Target, UPF0235 protein D4R76_03440 from Methylococcaceae: MIRPLDVLVFNIHVQPRASRDEVSGIHGGRIKIRITAPPVDGKANDHLTQFLASEFKVSKRQVVLISGETGRDKRFRIQDPLVIPMWLSDALRQGFIVASK

Starting nanobody, numbered sequentially along its chain: QVQLQESGGGLVQAGGSLRLSCAASERLSSFYVMGWFRQGPGKEREFAAAIDLVYGVTYYADSVKGRFTISRDNDKNTVYLQMNSLKPDDTAVYYCAAQSEYVFGQAGNPNEYDYWGQGTQVTVSS

Predicted starting complex, target first:
Amino acid sequence: MIRPLDVLVFNIHVQPRASRDEVSGIHGGRIKIRITAPPVDGKANDHLTQFLASEFKVSKRQVVLISGETGRDKRFRIQDPLVIPMWLSDALRQGFIVASK
Amino acid sequence: QVQLQESGGGLVQAGGSLRLSCAASERLSSFYVMGWFRQGPGKEREFAAAIDLVYGVTYYADSVKGRFTISRDNDKNTVYLQMNSLKPDDTAVYYCAAQSEYVFGQAGNPNEYDYWGQGTQVTVSS
Repeated sequence: MIRPLDVLVFNIHVQPRASRDEVSGIHGGRIKIRITAPPVDGKANDHLTQFLASEFKVSKRQVVLISGETGRDKRFRIQDPLVIPMWLSDALRQGFIVASK
Repeated sequence: QVQLQESGGGLVQAGGSLRLSCAASERLSSFYVMGWFRQGPGKEREFAAAIDLVYGVTYYADSVKGRFTISRDNDKNTVYLQMNSLKPDDTAVYYCAAQSEYVFGQAGNPNEYDYWGQGTQVTVSS
């Protein structure tokens, strides 16, 4: 039995200026996300927040950028996600682990 | 506050087995991930095994895969590490740890664990 998540935290590597918004893969425990927004003055962060809110069926205020305000490696927190997107549920079933050195 | 208590360490011959226990002072449902780390002589602390208490997925370092098995007993608030086919290189202090928030893909990262036990010594003689 899977228990509901109250809080989900994950690490993202973002690629701006993509042709569409999409999760493109997972590498080293980071979720790779492509977004159409330019990498300018928080526009990428706002776009990511909206994308994640849509994916988890939550409001934008439930999606919090914890770190990585500048740069492409970012950490996000999702409060009370209503759904788990297929790309995340598939990854969880595969048993992802950080191969840290 | 949250306390984790390891037990089951000791001296064992190479090829032998031990089962470590980690008793938590709270229900296991209070945590998202529990894991075992180890620190051998002159080495840095390294990941051994972890269990995702939300989805039931287990994780193992390559060095222990196939020999170690992590499991849980929710009624006893306890996580176990069954260690088989032990080698001298498995000699270490073994620490139980728990994550209080679910951080995807980080079960092997000691920096994501909020609670730590005091450790139990495992010594494997040749």

All structures and changes in binding described here come from prediction, not measurement.

## Step 1: E112F

The CDR3 substitution E112F makes the modelled interaction much weaker. The binder's E112 forms a salt bridge with target R75, whereas the phenylalanine variant cannot be placed on the target with confidence. A neutral ring cannot pair with arginine's charge as a carboxylate does, which is a likely cause. The starting design remains the incumbent.

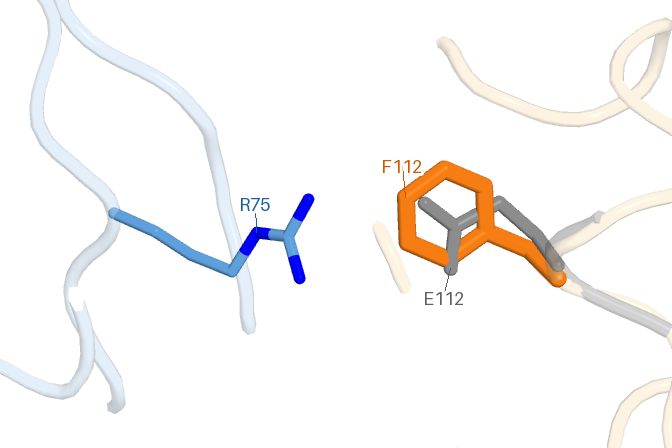
E112F near target R75, with the old side chain in gray, the new one in orange and target residues in blue. Here and below, any dashes link polar atoms that lie close in one sampled model; some don't hold up in repeat predictions, and the text doesn't count them.

## Step 2: Y55F

Y55F, in CDR2, ranks higher and becomes the incumbent. Both rings rest against target L92, in a helix, although binder Y32 loses its contact with target L5. The contacts show no obvious gain, but dropping the hydroxyl may suit this nonpolar patch.

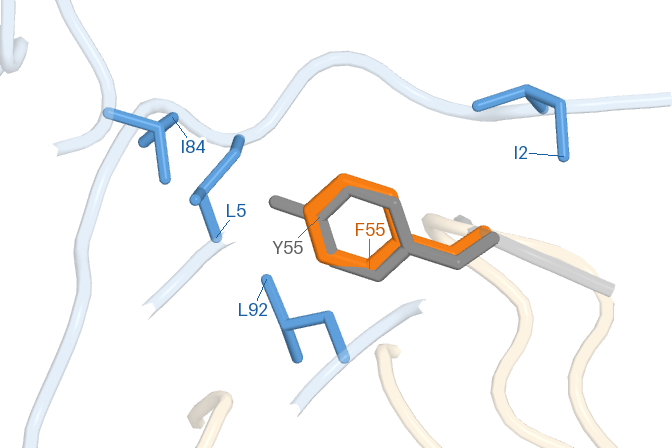
Y55F with target I2, L5, I84 and L92.

## Step 3: F55I

At the same position, F55I is predicted to diminish binding sharply. Phenylalanine lies against target L92, while isoleucine leaves the binding mode uncertain. Since tyrosine and phenylalanine both make this contact, the site seems to need the reach or flat face of a ring. F55 stays.

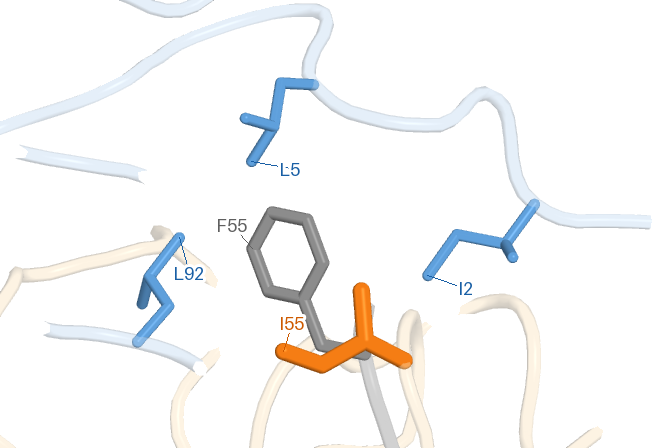
F55I with target I2, L5 and L92.

## Step 4: S30R, V57P and Y59M

Combining S30R in CDR1 with V57P and Y59M in CDR2 has a positive predicted effect, and all three carry forward. Position 30 only grazes target R3 as either residue. V57 is marginally in contact with target L92 and G95, whereas P57 settles against Q94 and G95, where the helix ends. M59 trades tyrosine's packing with target G95 and F96 for a light touch on F96.

Elsewhere, binder Y32 regains target L5, and binder V54 picks up target M1 and a backbone hydrogen bond with I2. Binder L53 loses its backbone bond to target R3. Proline may help by stiffening the loop, but no single substitution can be credited.

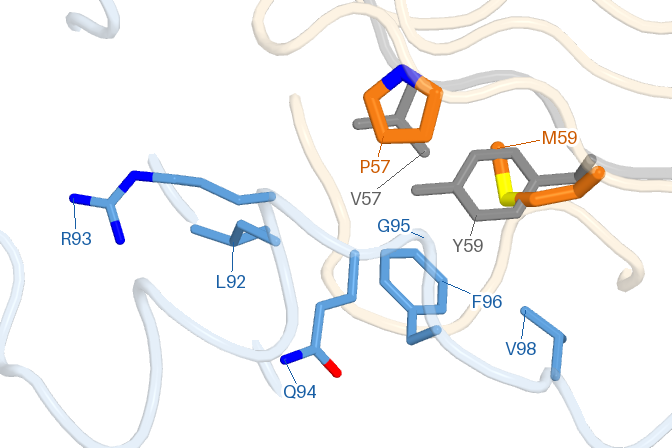
Y59M and V57P with target L92, R93, Q94, G95, F96 and V98.

## Step 5: V103M

With V103M in CDR3, the design ranks far lower. Methionine meets target V9 just as valine does, and binder F104 even gains target F10, so the contacts do not explain the drop. A long, flexible side chain may fit poorly between binder Y102 and F104, whose backbones both bond to the target strand at V9. V103 is retained.

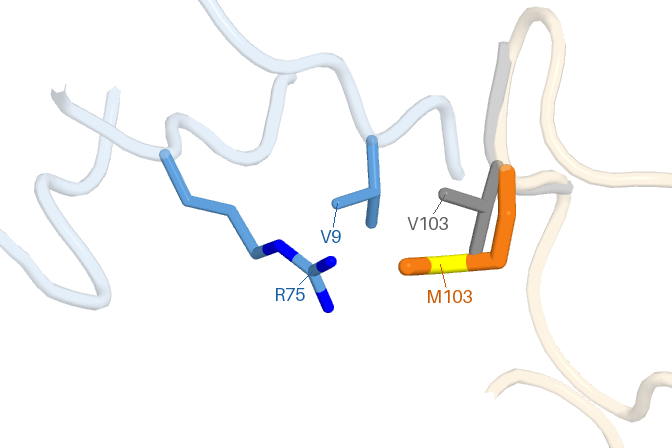
V103M with target V9 and R75.

## Step 6: Y102R

The predicted effect of Y102R, also in CDR3, is strongly negative. Tyrosine covers target L5, L8 and L92 and makes a backbone hydrogen bond with V9. With arginine, no reliable complex emerges. Losing the ring and bringing a charge among three leucines could both be costly. The incumbent stands.

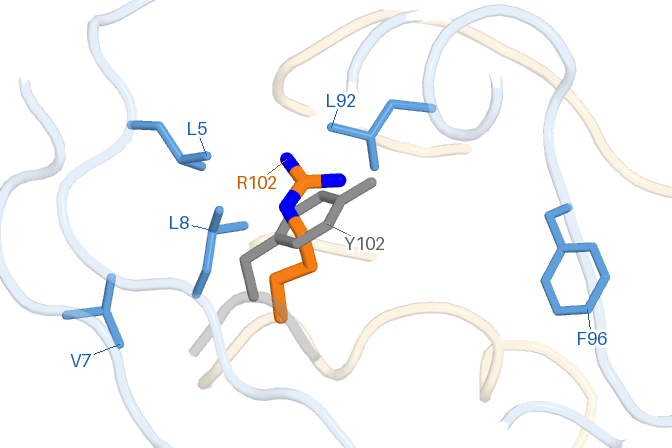
Y102R with target L5, V7, L8, L92 and F96.

## Step 7: Y102I

Y102I ranks far below the incumbent. Again the placement is uncertain, so none of tyrosine's contacts can be assumed to survive. Isoleucine is nonpolar, which suggests that charge alone does not account for the arginine result: spanning the target's leucines probably takes a broad ring. Y102 stays.

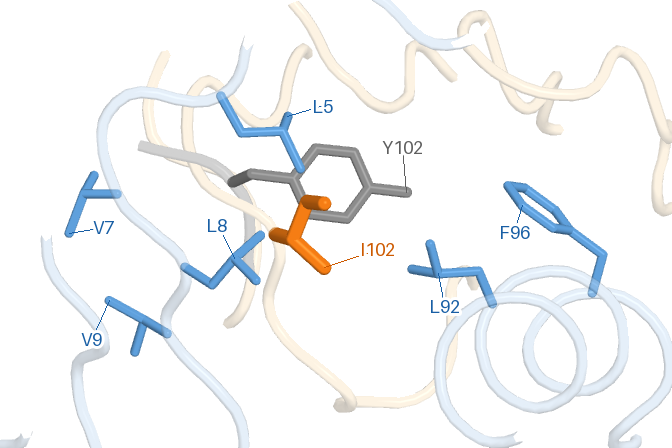
Y102I with target L5, V7, L8, V9, L92 and F96.

## Step 8: R30S, M59Y and V103I

When the reversions R30S and M59Y accompany V103I, the modelled interaction gets much weaker. S30 still skims target R3, I103 keeps target V9, and Y59 lies across target G95, F96 and I97. However, binder P57 loses target Q94 and G95, and binder Y102 loses L92. Either larger side chain might displace its neighbour, but the effects cannot be separated. None of the three is kept.

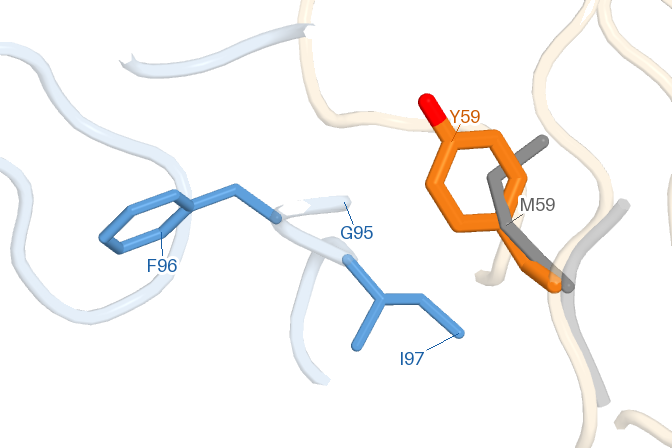
M59Y with target G95, F96 and I97.

## Step 9: G108Y

G108Y, further along CDR3, is predicted to diminish binding greatly. Glycine sits at the fringe of target V98 and S100, while tyrosine reaches K101. Binder Y32 loses its hydrogen bond to target D6, and binder V54 loses target M1 and its backbone bond with I2. The added bulk may shift the whole binder, so G108 is retained.

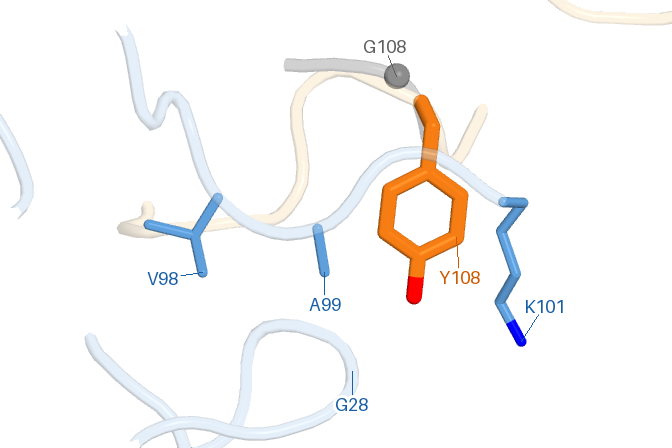
G108Y with target G28, V98, A99 and K101.

## Step 10: F104Y

F104Y in CDR3 makes the modelled interaction far weaker. Phenylalanine fills a nonpolar pocket formed by target I26, I31, L88, A91, L92 and F96. Tyrosine keeps the backbone bond with target V9 but loses I31 and F96. Binder V54 also loses target M1 and R3, and binder F55 loses L5. The pocket probably offers neither room nor a partner for a hydroxyl. F104 stays.

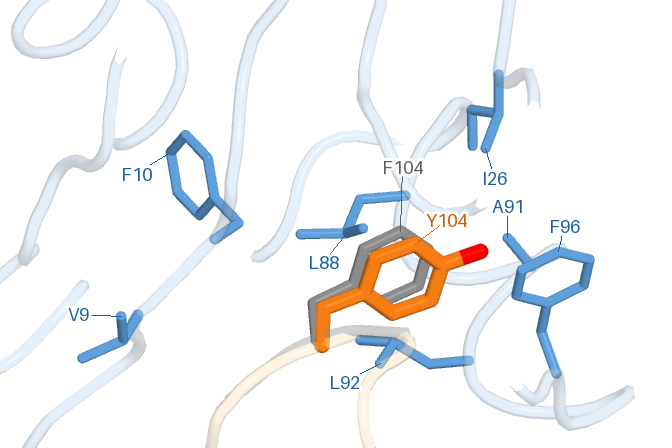
F104Y with target V9, F10, I26, L88, A91, L92 and F96.

## Step 11: L53V

The CDR2 substitution L53V ranks far lower. Leucine only brushes target I2 and R3, and valine makes no lasting contact. Binder V54 and F55 both lose target M1, and V54's backbone bond with target I2 disappears. Leucine may support the loop's shape more than its own contacts suggest, and it remains in place.

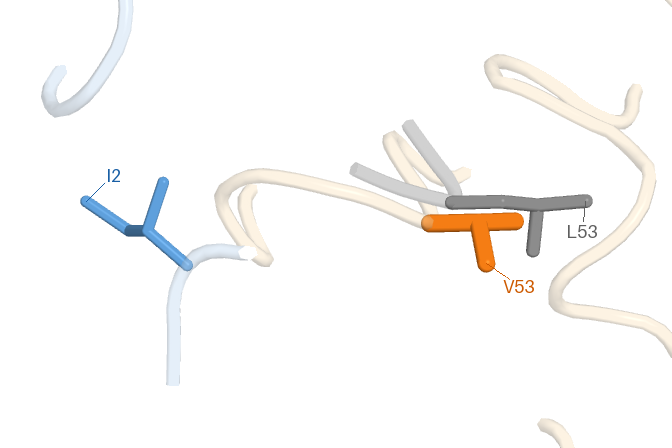
L53V with target I2.

## Step 12: V103T

V103T has a large negative effect on predicted binding. Threonine preserves the contact with target V9, leaving no visible loss to explain the result. It resembles valine in shape but replaces a methyl with a hydroxyl. Taken with the methionine result, this suggests that the position needs to be both compact and nonpolar. The incumbent is unchanged.

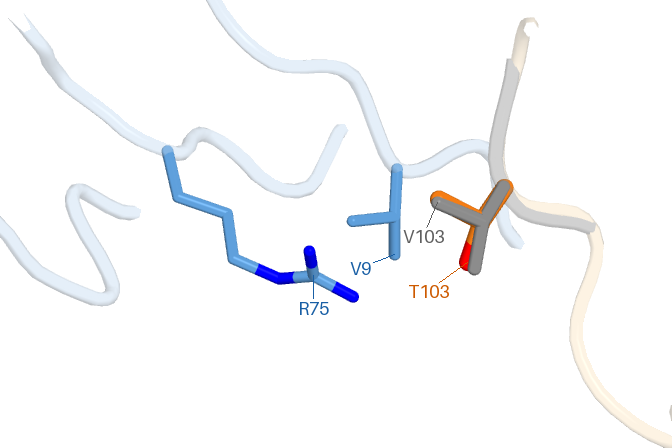
V103T with target V9 and R75.

## Step 13: P57I

P57I in CDR2 ranks lower. Isoleucine leans on target L92 instead of proline's partners, Q94 and G95. Binder L53 recovers its backbone bond with target R3, but binder V54 loses its bond with I2 and binder F55 loses L5. This partly undoes the rearrangement in step 4, consistent with proline setting the loop's position. P57 is kept.

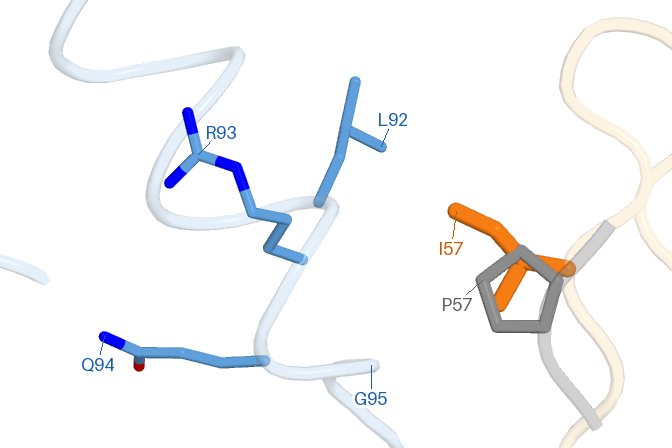
P57I with target L92, R93, Q94 and G95.

## Step 14: Y32G, P57G and Y102R

Together, Y32G, P57G and Y102R, one in each CDR, rank far below the incumbent. In CDR1, Y32 hydrogen-bonds to target R3 and D6 and lies against R3 and L5. P57 meets the end of the target helix, and Y102 covers the leucines. The variant has no dependable pose. Y102R does this alone, so the cost of the glycines is unknown. All three are dropped.

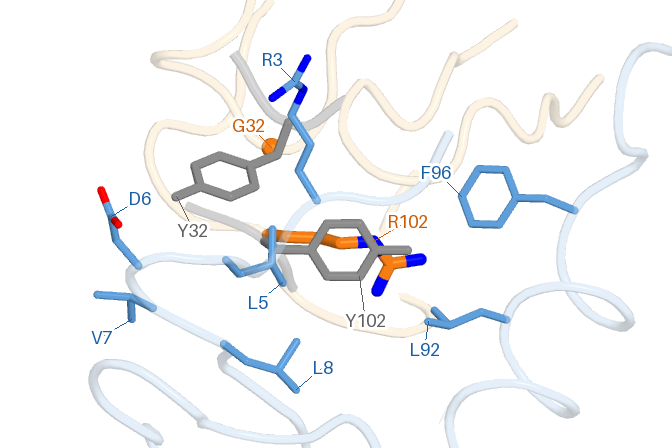
Y102R and Y32G with target R3, L5, D6, V7, L8, L92 and F96.

## Step 15: F31L

F31L in CDR1 is predicted to boost binding and gives a new incumbent. Either side chain makes only glancing contact with target R3. Binder F104 gains target F10, while binder Y32 stops packing against target R3 and binder V54 loses M1 and its bond with I2. These mixed changes do not clearly explain the gain, which may come indirectly from how CDR1 sits.

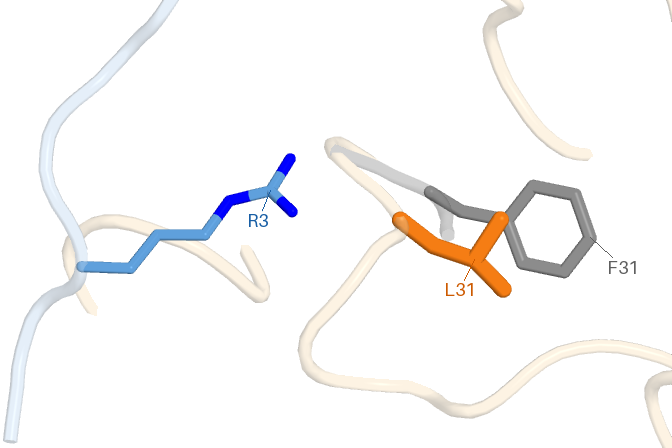
F31L with target R3.

## Step 16: L31I

The modelled interaction gets weaker with L31I. Isoleucine, like leucine, is only just within reach of target R3, and binder E101 loses its contact with target V9. Branching close to the backbone may suit this loop less well, though the contacts say little. L31 stays.

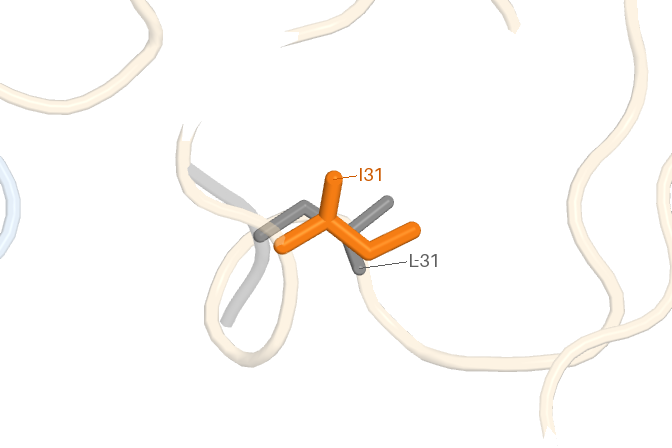
L31I, with no target residue close enough to be drawn.

## The final design

The best design is the incumbent from step 15, carrying S30R, F31L, Y55F, V57P and Y59M. It ranks far higher than the start, and its interface is predicted with confidence.

Final sequence: QVQLQESGGGLVQAGGSLRLSCAASERLSRLYVMGWFRQGPGKEREFAAAIDLVFGPTMYADSVKGRFTISRDNDKNTVYLQMNSLKPDDTAVYYCAAQSEYVFGQAGNPNEYDYWGQGTQVTVSS

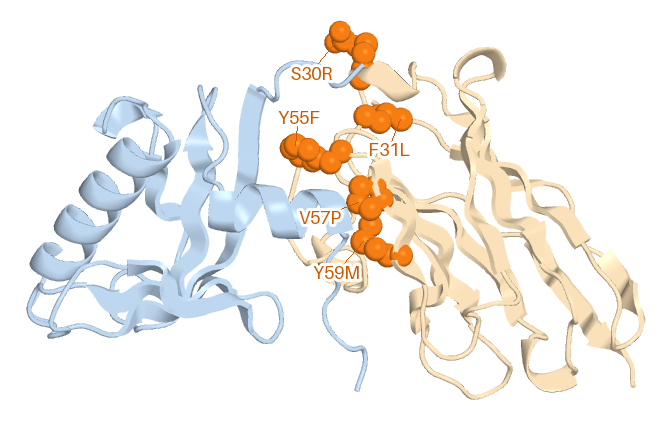
The final complex, with the target in pale blue, the binder in pale orange and side chains that differ from the start as orange spheres.

## What this target wants

The predictions favor a CDR3 that pairs with the target's backbone, through binder Y102 and F104 to target V9 and binder G105 to target V98. In the binder, position 102 suits a tyrosine over the target's leucines, 103 a compact, nonpolar valine, and 104 a phenylalanine in the hydrophobic pocket. Acidic side chains complete this region: binder E112 pairs with target R75, and binder E101, never varied here, with target R77.

In CDR2, the predictions favor phenylalanine at 55 against target L5 and L92, proline at 57 against target R93 to G95, and leucine at 53. In CDR1, leucine is preferred at 31, and binder Y32 engages target L5 and D6. The binder's R30 and M59 are never tested alone, so their individual value is uncertain.

The predictions argue against removing the binder's rings at 55 or 102, adding a hydroxyl at 103 or 104, lengthening 103, putting bulk at 108 or losing the charge at 112. Even a substitution that keeps its contacts can greatly weaken modelled binding, so exact shape and polarity appear to matter as much as touching the target.